User: What is the target, and where is the site?

Reply: It is a MarR family transcriptional regulator from a Candidatus Lokiarchaeota archaeon. The site is mostly helical, with hydrophobic side chains bordered by charged ones. All structures and binding effects discussed here are computed, not measured.

User: The target sequence is MSMIEFDPEIRKIEEDVVDFLIDSQILFGEKHSSALILSRFITRKDLTQAKLRELTEMSPGTISQELNSLVERGMITEKARSPRGEITYTMDSIINCLTTSFYHSIKDYLKYEKEFKQMRKDLEDYREEFKDQDAYEQIYNLIMIYLRFFPITEKVLEMLNKKQQELENKMN

The starting 82-residue minibinder is MSEFTKEIVNQLLIQEAFYLLVIVLQDFEDVENSGDPEKEKKVQKKFEKVLDFLADVLSNPDGDPDKAIKKLEKLVEKLAKD

The predicted pose of the binder on its target:
Amino acid sequence: MSMIEFDPEIRKIEEDVVDFLIDSQILFGEKHSSALILSRFITRKDLTQAKLRELTEMSPGTISQELNSLVERGMITEKARSPRGEITYTMDSIINCLTTSFYHSIKDYLKYEKEFKQMRKDLEDYREEFKDQDAYEQIYNLIMIYLRFFPITEKVLEMLNKKQQELENKMN
Amino acid sequence: MSEFTKEIVNQLLIQEAFYLLVIVLQDFEDVENSGDPEKEKKVQKKFEKVLDFLADVLSNPDGDPDKAIKKLEKLVEKLAKD
Repeated sequence: MSMIEFDPEIRKIEEDVVDFLIDSQILFGEKHSSALILSRFITRKDLTQAKLRELTEMSPGTISQELNSLVERGMITEKARSPRGEITYTMDSIINCLTTSFYHSIKDYLKYEKEFKQMRKDLEDYREEFKDQDAYEQIYNLIMIYLRFFPITEKVLEMLNKKQQELENKMN
Repeated sequence: MSEFTKEIVNQLLIQEAFYLLVIVLQDFEDVENSGDPEKEKKVQKKFEKVLDFLADVLSNPDGDPDKAIKKLEKLVEKLAKD
């Protein structure tokens, strides 16, 4: 099936949905180019590189690199290949795409918990010297906020990890 | 607590709520395939709790951050049990 050309009214709504997906930051764990491409898969489901170039104004090289990365991360998959070798990619599940993105972002984020604990200790060593300065209090409060949230985020990662294990078991 | 600090706490609360929303949406997909209406009702209640929390955070940006964080902690504990 060839790529469908939407009526101008539908094209306008599609652009508004893409703008909403980017502005709402539901894809906040993704760099901008990846988020734009993922947003197009959310509105179109099935896409080729040629159609993505038309929709996004990205260079062919950037689109190729992003598509390869998204396939490697399991966020999109190859659906079909034409006799000439053109690949149609698909997003099978928006929910799985989001859980995959969140799982990896949270894992990378939680690696910093140990460093934040060390930063707290370092700041406490200088407390008497700098405690009345606004900059000290702001940095200290920032670190304490994140340290309060790390245990909550660890629990969330445990929940995501269970979901990931269940998905892997079903695929086998 | 400064306005800057309250804003950071609100952003983190919203971020955690989005994580929980996606987790509950995955539960919906799993339960919808089973067709069990009692399981669907349970997941619907989880979804409502997360949405209620998110709505509370969004409508009370000047609220007590410590109270809001404790509400999130309780919500996560409840969802992790189910």

How do they meet?

Reply: Binder helix 1 runs from target Gln138 past Phe149 and Phe102 to Ile95, while helix 3 lies along target Arg148, Ile152 and Lys155. Each candidate is compared with the template, the best binder so far.

User: What happens with binder Leu12→Trp, Glu29→Ser and Ile69→Ser?

Reply: Predicted affinity is far lower, and no reliable complex emerges. In the template, Leu12 touches target Tyr146 and Phe149, Glu29 meets target Ile95, and Ile69 meets target Arg148 and Phe149. Tryptophan may crowd the aromatics while the serines surrender packing, but these effects cannot be separated.

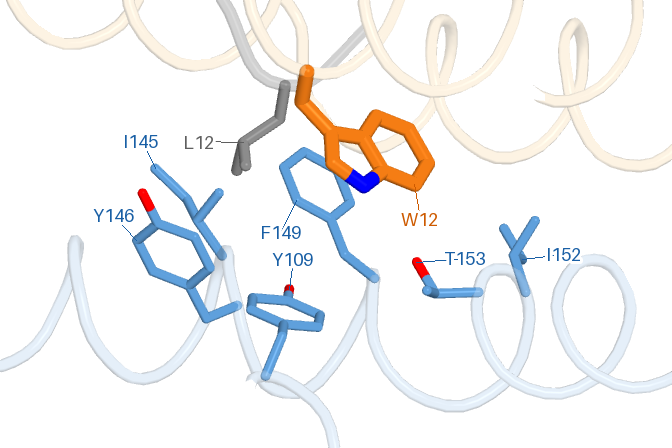
Leu12→Trp near target Tyr146 and Phe149, with the old side chain gray, the new one orange and target residues blue. In every panel, a dashed line is a polar contact in that particular model; the text follows the consensus of the predictions, so the two can differ.

User: And Leu13→Ile, Tyr19→Glu and Asp66→Ser?

Reply: This is a much poorer predicted binder, with no dependable placement. Leu13 normally touches target Phe149, and Tyr19 sits among target Phe28, Phe102, Ile106 and Val156. Burying a charge there is plausibly costly, though Asp66's salt bridge to target Arg148 is also sacrificed.

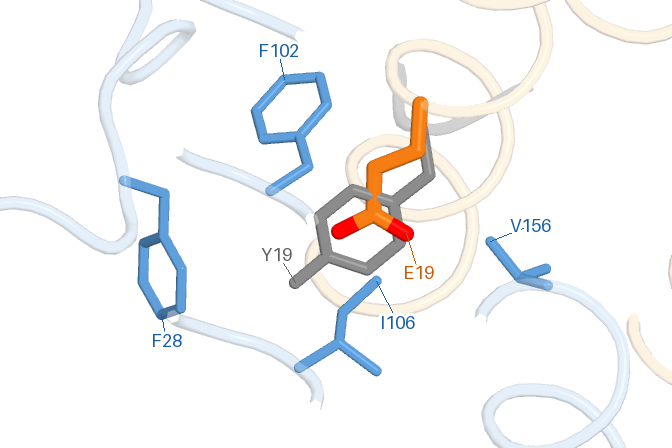
Tyr19→Glu with target Phe28, Phe102, Ile106 and Val156.

User: What about Gln15→Ile with Val76→Trp?

Reply: The pair is predicted to destabilize the complex greatly, leaving its geometry uncertain. Gln15 lies against target Phe28, and Val76 against target Lys155. Losing the polar amide or forcing in a bulky ring could be responsible.

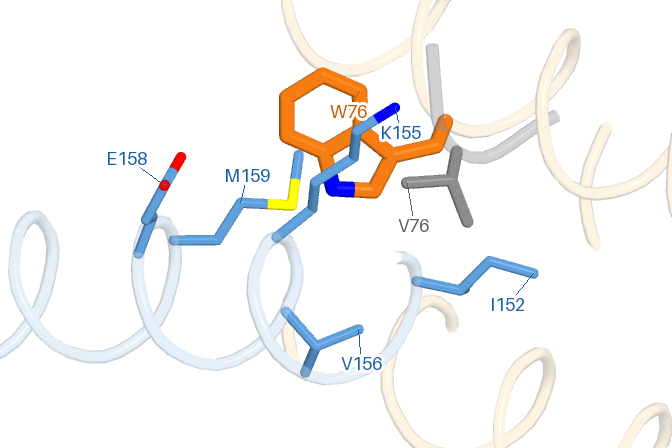
Val76→Trp near target Ile152, Lys155 and Met159.

User: How do Gln26→Asp and Ala80→Met fare?

Reply: Predicted affinity is higher. Asp26 keeps glutamine's contacts with target Ile95 and Lys163 and adds a salt bridge to that lysine, while binder Asp30 loses its own. The longer Met80 retains target Lys155 and Met159 and also reaches Glu158. Either replacement could help, and both enter the template.

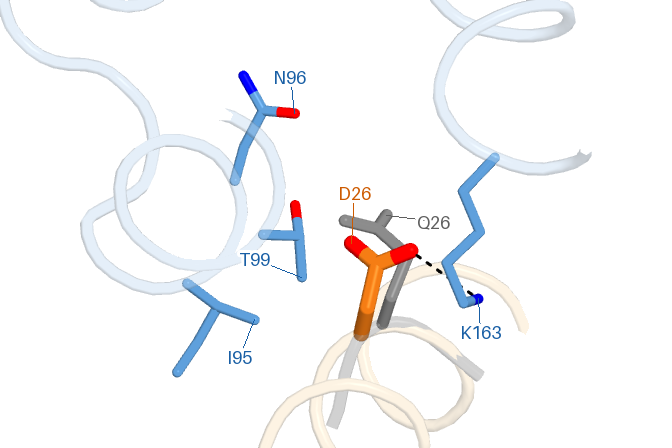
Gln26→Asp beside target Ile95 and Lys163.

User: What does Thr5→Glu do?

Reply: It is predicted to stabilize the complex. Threonine, early in helix 1, touches target Ile145. Glutamate preserves that contact and reaches target Asn141, forming a hydrogen bond that probably explains the gain. The template now includes Glu5.

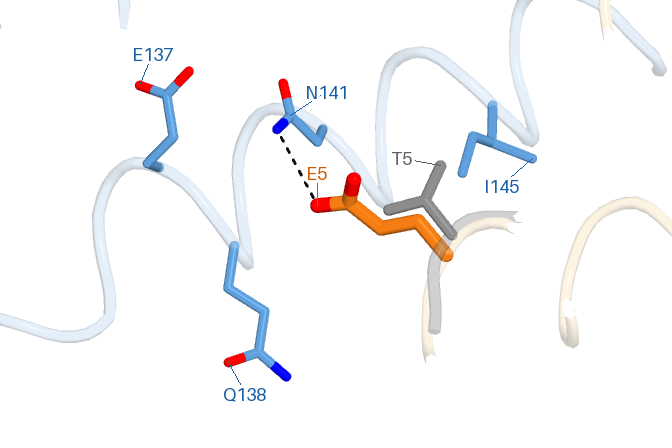
Thr5→Glu beside target Asn141 and Ile145.

User: Next, Glu5→Pro, Val9→Trp and Leu20→Tyr?

Reply: The predicted effect is strongly negative, with no trustworthy arrangement of the chains. Proline cannot make Glu5's hydrogen bond and may disturb the helix. The larger rings might also fit badly where Val9 meets target Ile145 and Phe149, and Leu20 meets target Met159.

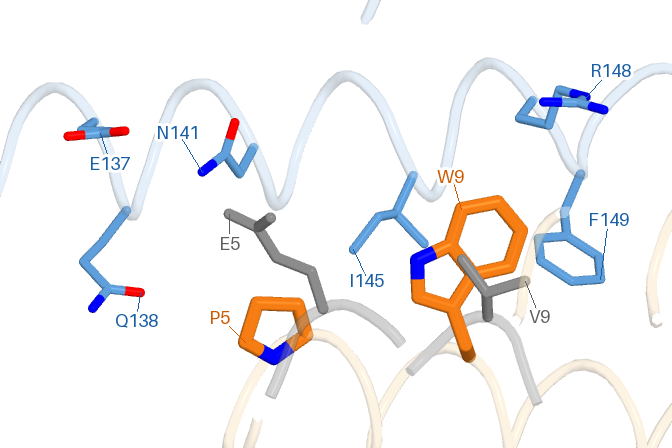
Val9→Trp and Glu5→Pro near target Asn141, Ile145 and Phe149.

User: And Phe18→Val with Leu79→Tyr?

Reply: Predicted affinity is essentially unchanged. Val18 only grazes target Phe102, which phenylalanine rests against, while Tyr79 makes fuller contact with target Met159 than leucine does. The changes may cancel or both be minor. Neither is kept.

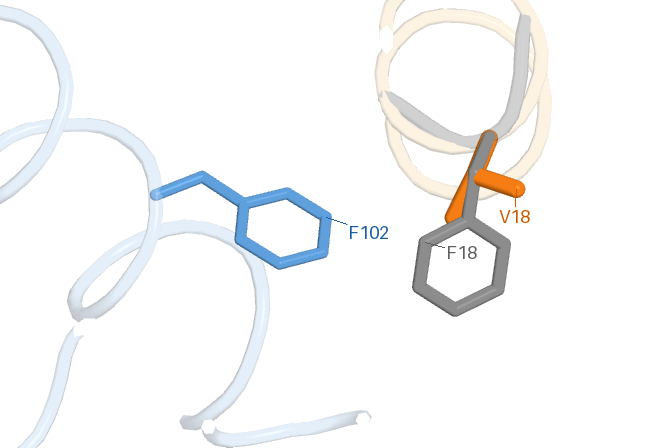
Phe18→Val beside target Phe102.

User: What follows from Ile8→Thr, Glu16→Leu and Tyr19→Val?

Reply: This is a better predicted binder. Thr8 touches target Tyr146 instead of Leu142. Leu16 gives up glutamate's hydrogen bond to target Thr153 and contact with Ile152, but keeps Phe149 and gains Val156. Val19 retains tyrosine's four partners and adds target Leu160. Binder Gln11 and Gln15 also gain hydrogen bonds to target Gln25.

Nonpolar side chains plausibly suit this greasy stretch, although no single replacement can be credited. All three join the template.

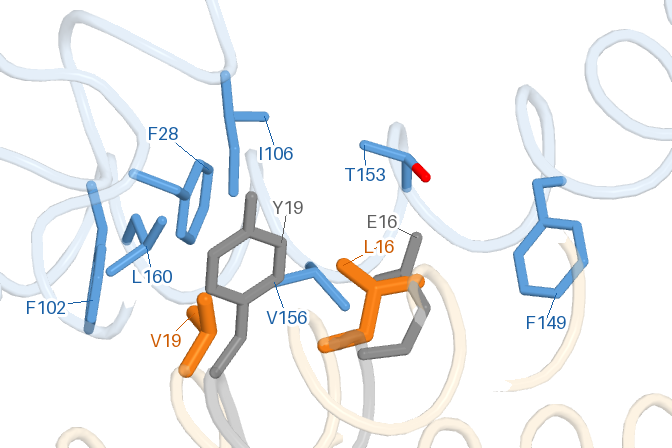
Tyr19→Val and Glu16→Leu among target Phe28, Phe102, Phe149, Val156 and Leu160.

User: How about Gln15→Arg and Lys78→Glu?

Reply: The predicted effect is neutral, so the template stands. Arginine reproduces glutamine's hydrogen bond to target Gln25 and contact with Phe28, though binder Gln11 loses its bond. Position 78 has no lasting target contact with either charge.

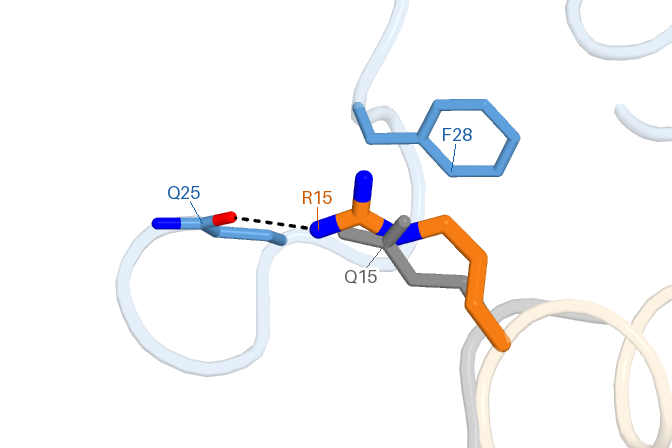
Gln15→Arg with target Gln25 and Phe28.

User: What of Ile23→Leu, Glu29→Ala and Leu72→Ala?

Reply: The candidate scores below the template in the predictions. Leu23 still meets target Met159 and Leu160, but Ala29 loses target Ile95 and Ala72 loses target Ile152. Binder Leu16 also slips off target Phe149. Reduced packing is a likely cause, and the replacements are dropped.

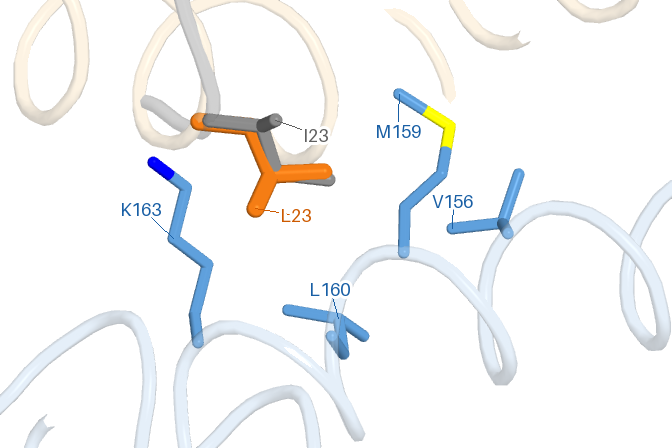
Ile23→Leu beside target Met159 and Leu160.

User: And Val9→Ile, Gly63→Ala and Lys70→Glu?

Reply: Predicted affinity holds level, and the template stays. Ile9 touches target Ile145 and Phe149 just as valine does. Loop position 63 makes no steady contact either way, and position 70 only brushes target Arg148, so the new negative charge finds no salt bridge.

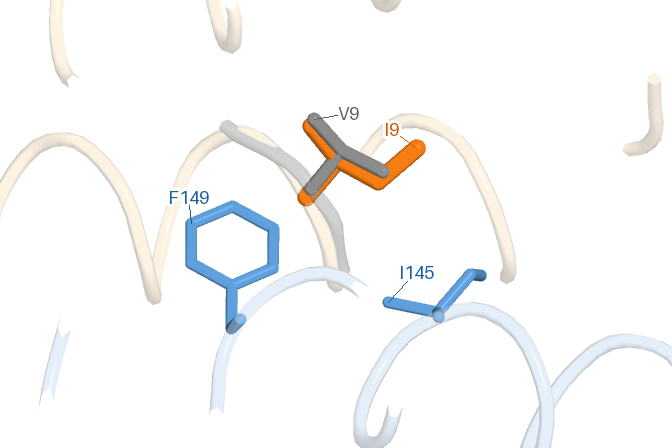
Val9→Ile near target Ile145 and Phe149.

User: What about Gln15→Arg together with Asp27→Asn and Val50→Leu?

Reply: This is a comparable predicted binder, and it is not adopted. Arg15 keeps target Phe28 but here lacks the hydrogen bond to Gln25. Asn27 loses aspartate's salt bridge to target Lys163, and position 50, in helix 2, stays off the interface. Those polar links may be dispensable, or offset by new contacts such as binder Phe18 with target Phe102.

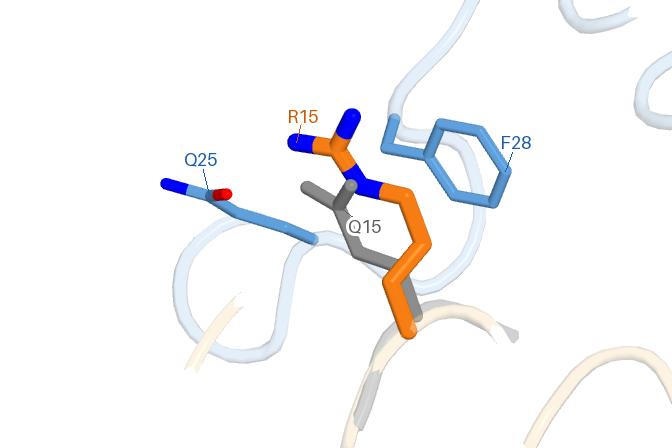
Gln15→Arg near target Gln25 and Phe28.

User: How do Val9→Phe and Leu13→Met compare?

Reply: They leave predicted affinity about where it is, and neither is retained. Both keep their predecessors' contact with target Phe149, and Phe9 still meets target Ile145. This patch seems to accept several hydrophobic shapes.

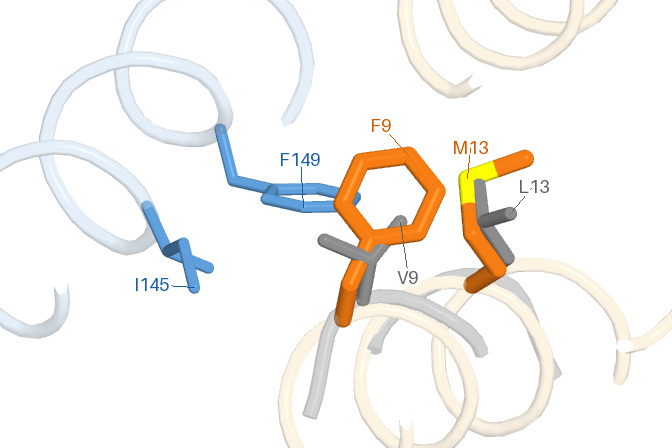
Val9→Phe and Leu13→Met with target Ile145 and Phe149.

User: And Val9→Ile alone?

Reply: The prediction shows no appreciable change. The extra carbon brings no partner beyond target Ile145 and Phe149, suggesting that valine already suffices. Val9 stays.

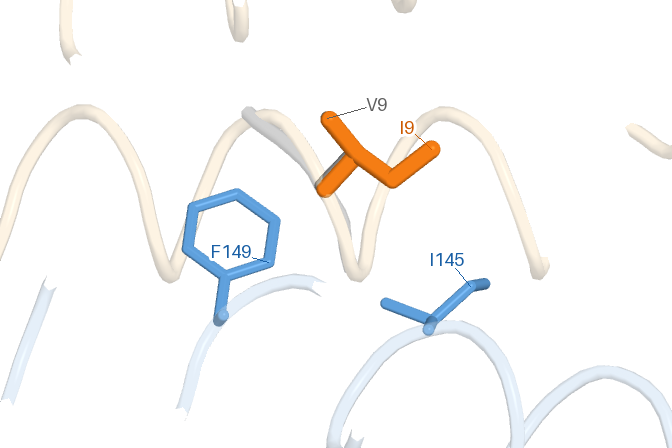
Val9→Ile beside target Ile145 and Phe149.

User: What happens with Leu12→Met, Phe18→Arg and Val22→Lys?

Reply: The predicted effect is severely negative, and no credible binding mode remains. In the template, Leu12 touches target Tyr146 and Phe149, Phe18 touches target Ile26, and Val22 touches target Leu98 and Phe102. Two positive charges on hydrophobic surfaces are a plausible cause, though Met12 may contribute.

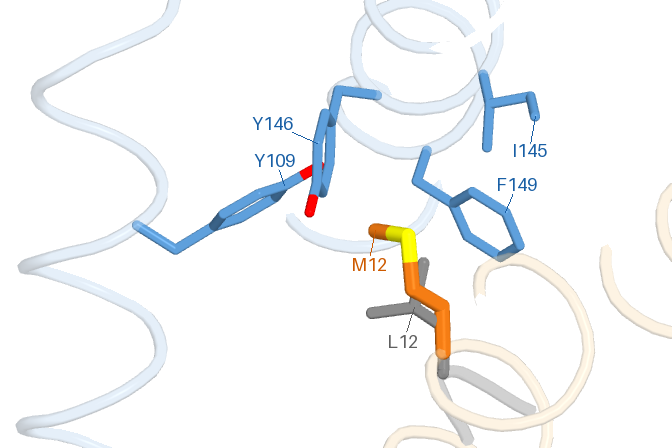
Leu12→Met near target Tyr146 and Phe149.

User: Which design is best overall?

Reply: The template carrying Thr5→Glu, Ile8→Thr, Glu16→Leu, Tyr19→Val, Gln26→Asp and Ala80→Met. Its predicted affinity is far higher than the starting binder's, and its interface is modelled with confidence.

Its sequence is MSEFEKETVNQLLIQLAFVLLVIVLDDFEDVENSGDPEKEKKVQKKFEKVLDFLADVLSNPDGDPDKAIKKLEKLVEKLMKD

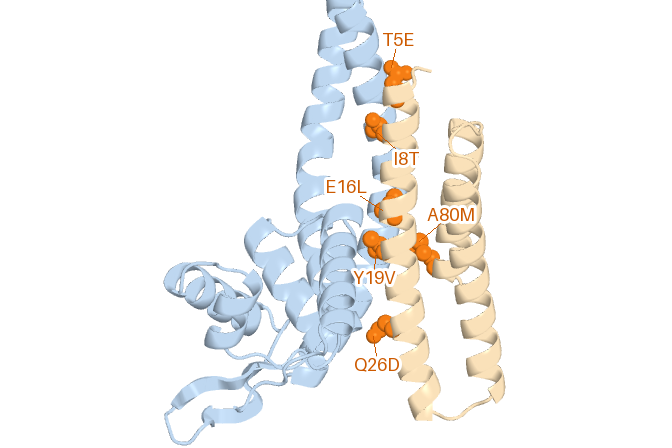
The whole final complex, with the target pale blue, the binder pale orange and side chains that differ from the start as orange spheres.

User: So what does this target want from a binder?

Reply: The predictions favor a hydrophobic face on helix 1. Binder Leu12 and Leu16 cover target Phe149, while Val19, Val22 and Ile23 cover the patch around target Phe102 and Leu160. Positions 9 and 13 tolerate other hydrophobic residues. On helix 3, Ile69, Leu72, Val76 and Met80 cover the stretch from target Phe149 to Met159.

At the edges, the predictions favor matched polar partners: binder Glu5 for target Asn141, Asp26 for target Lys163, and acids at 66, 73 and 77 for target Arg148 and Lys155. Glutamine or arginine suits position 15.

They argue against charges at binder 18, 19 and 22, proline at 5, tryptophan at 9, 12 or 76, and shrinking 29, 69 or 72. Each of those warnings comes from combined replacements, so the individual culprits remain uncertain.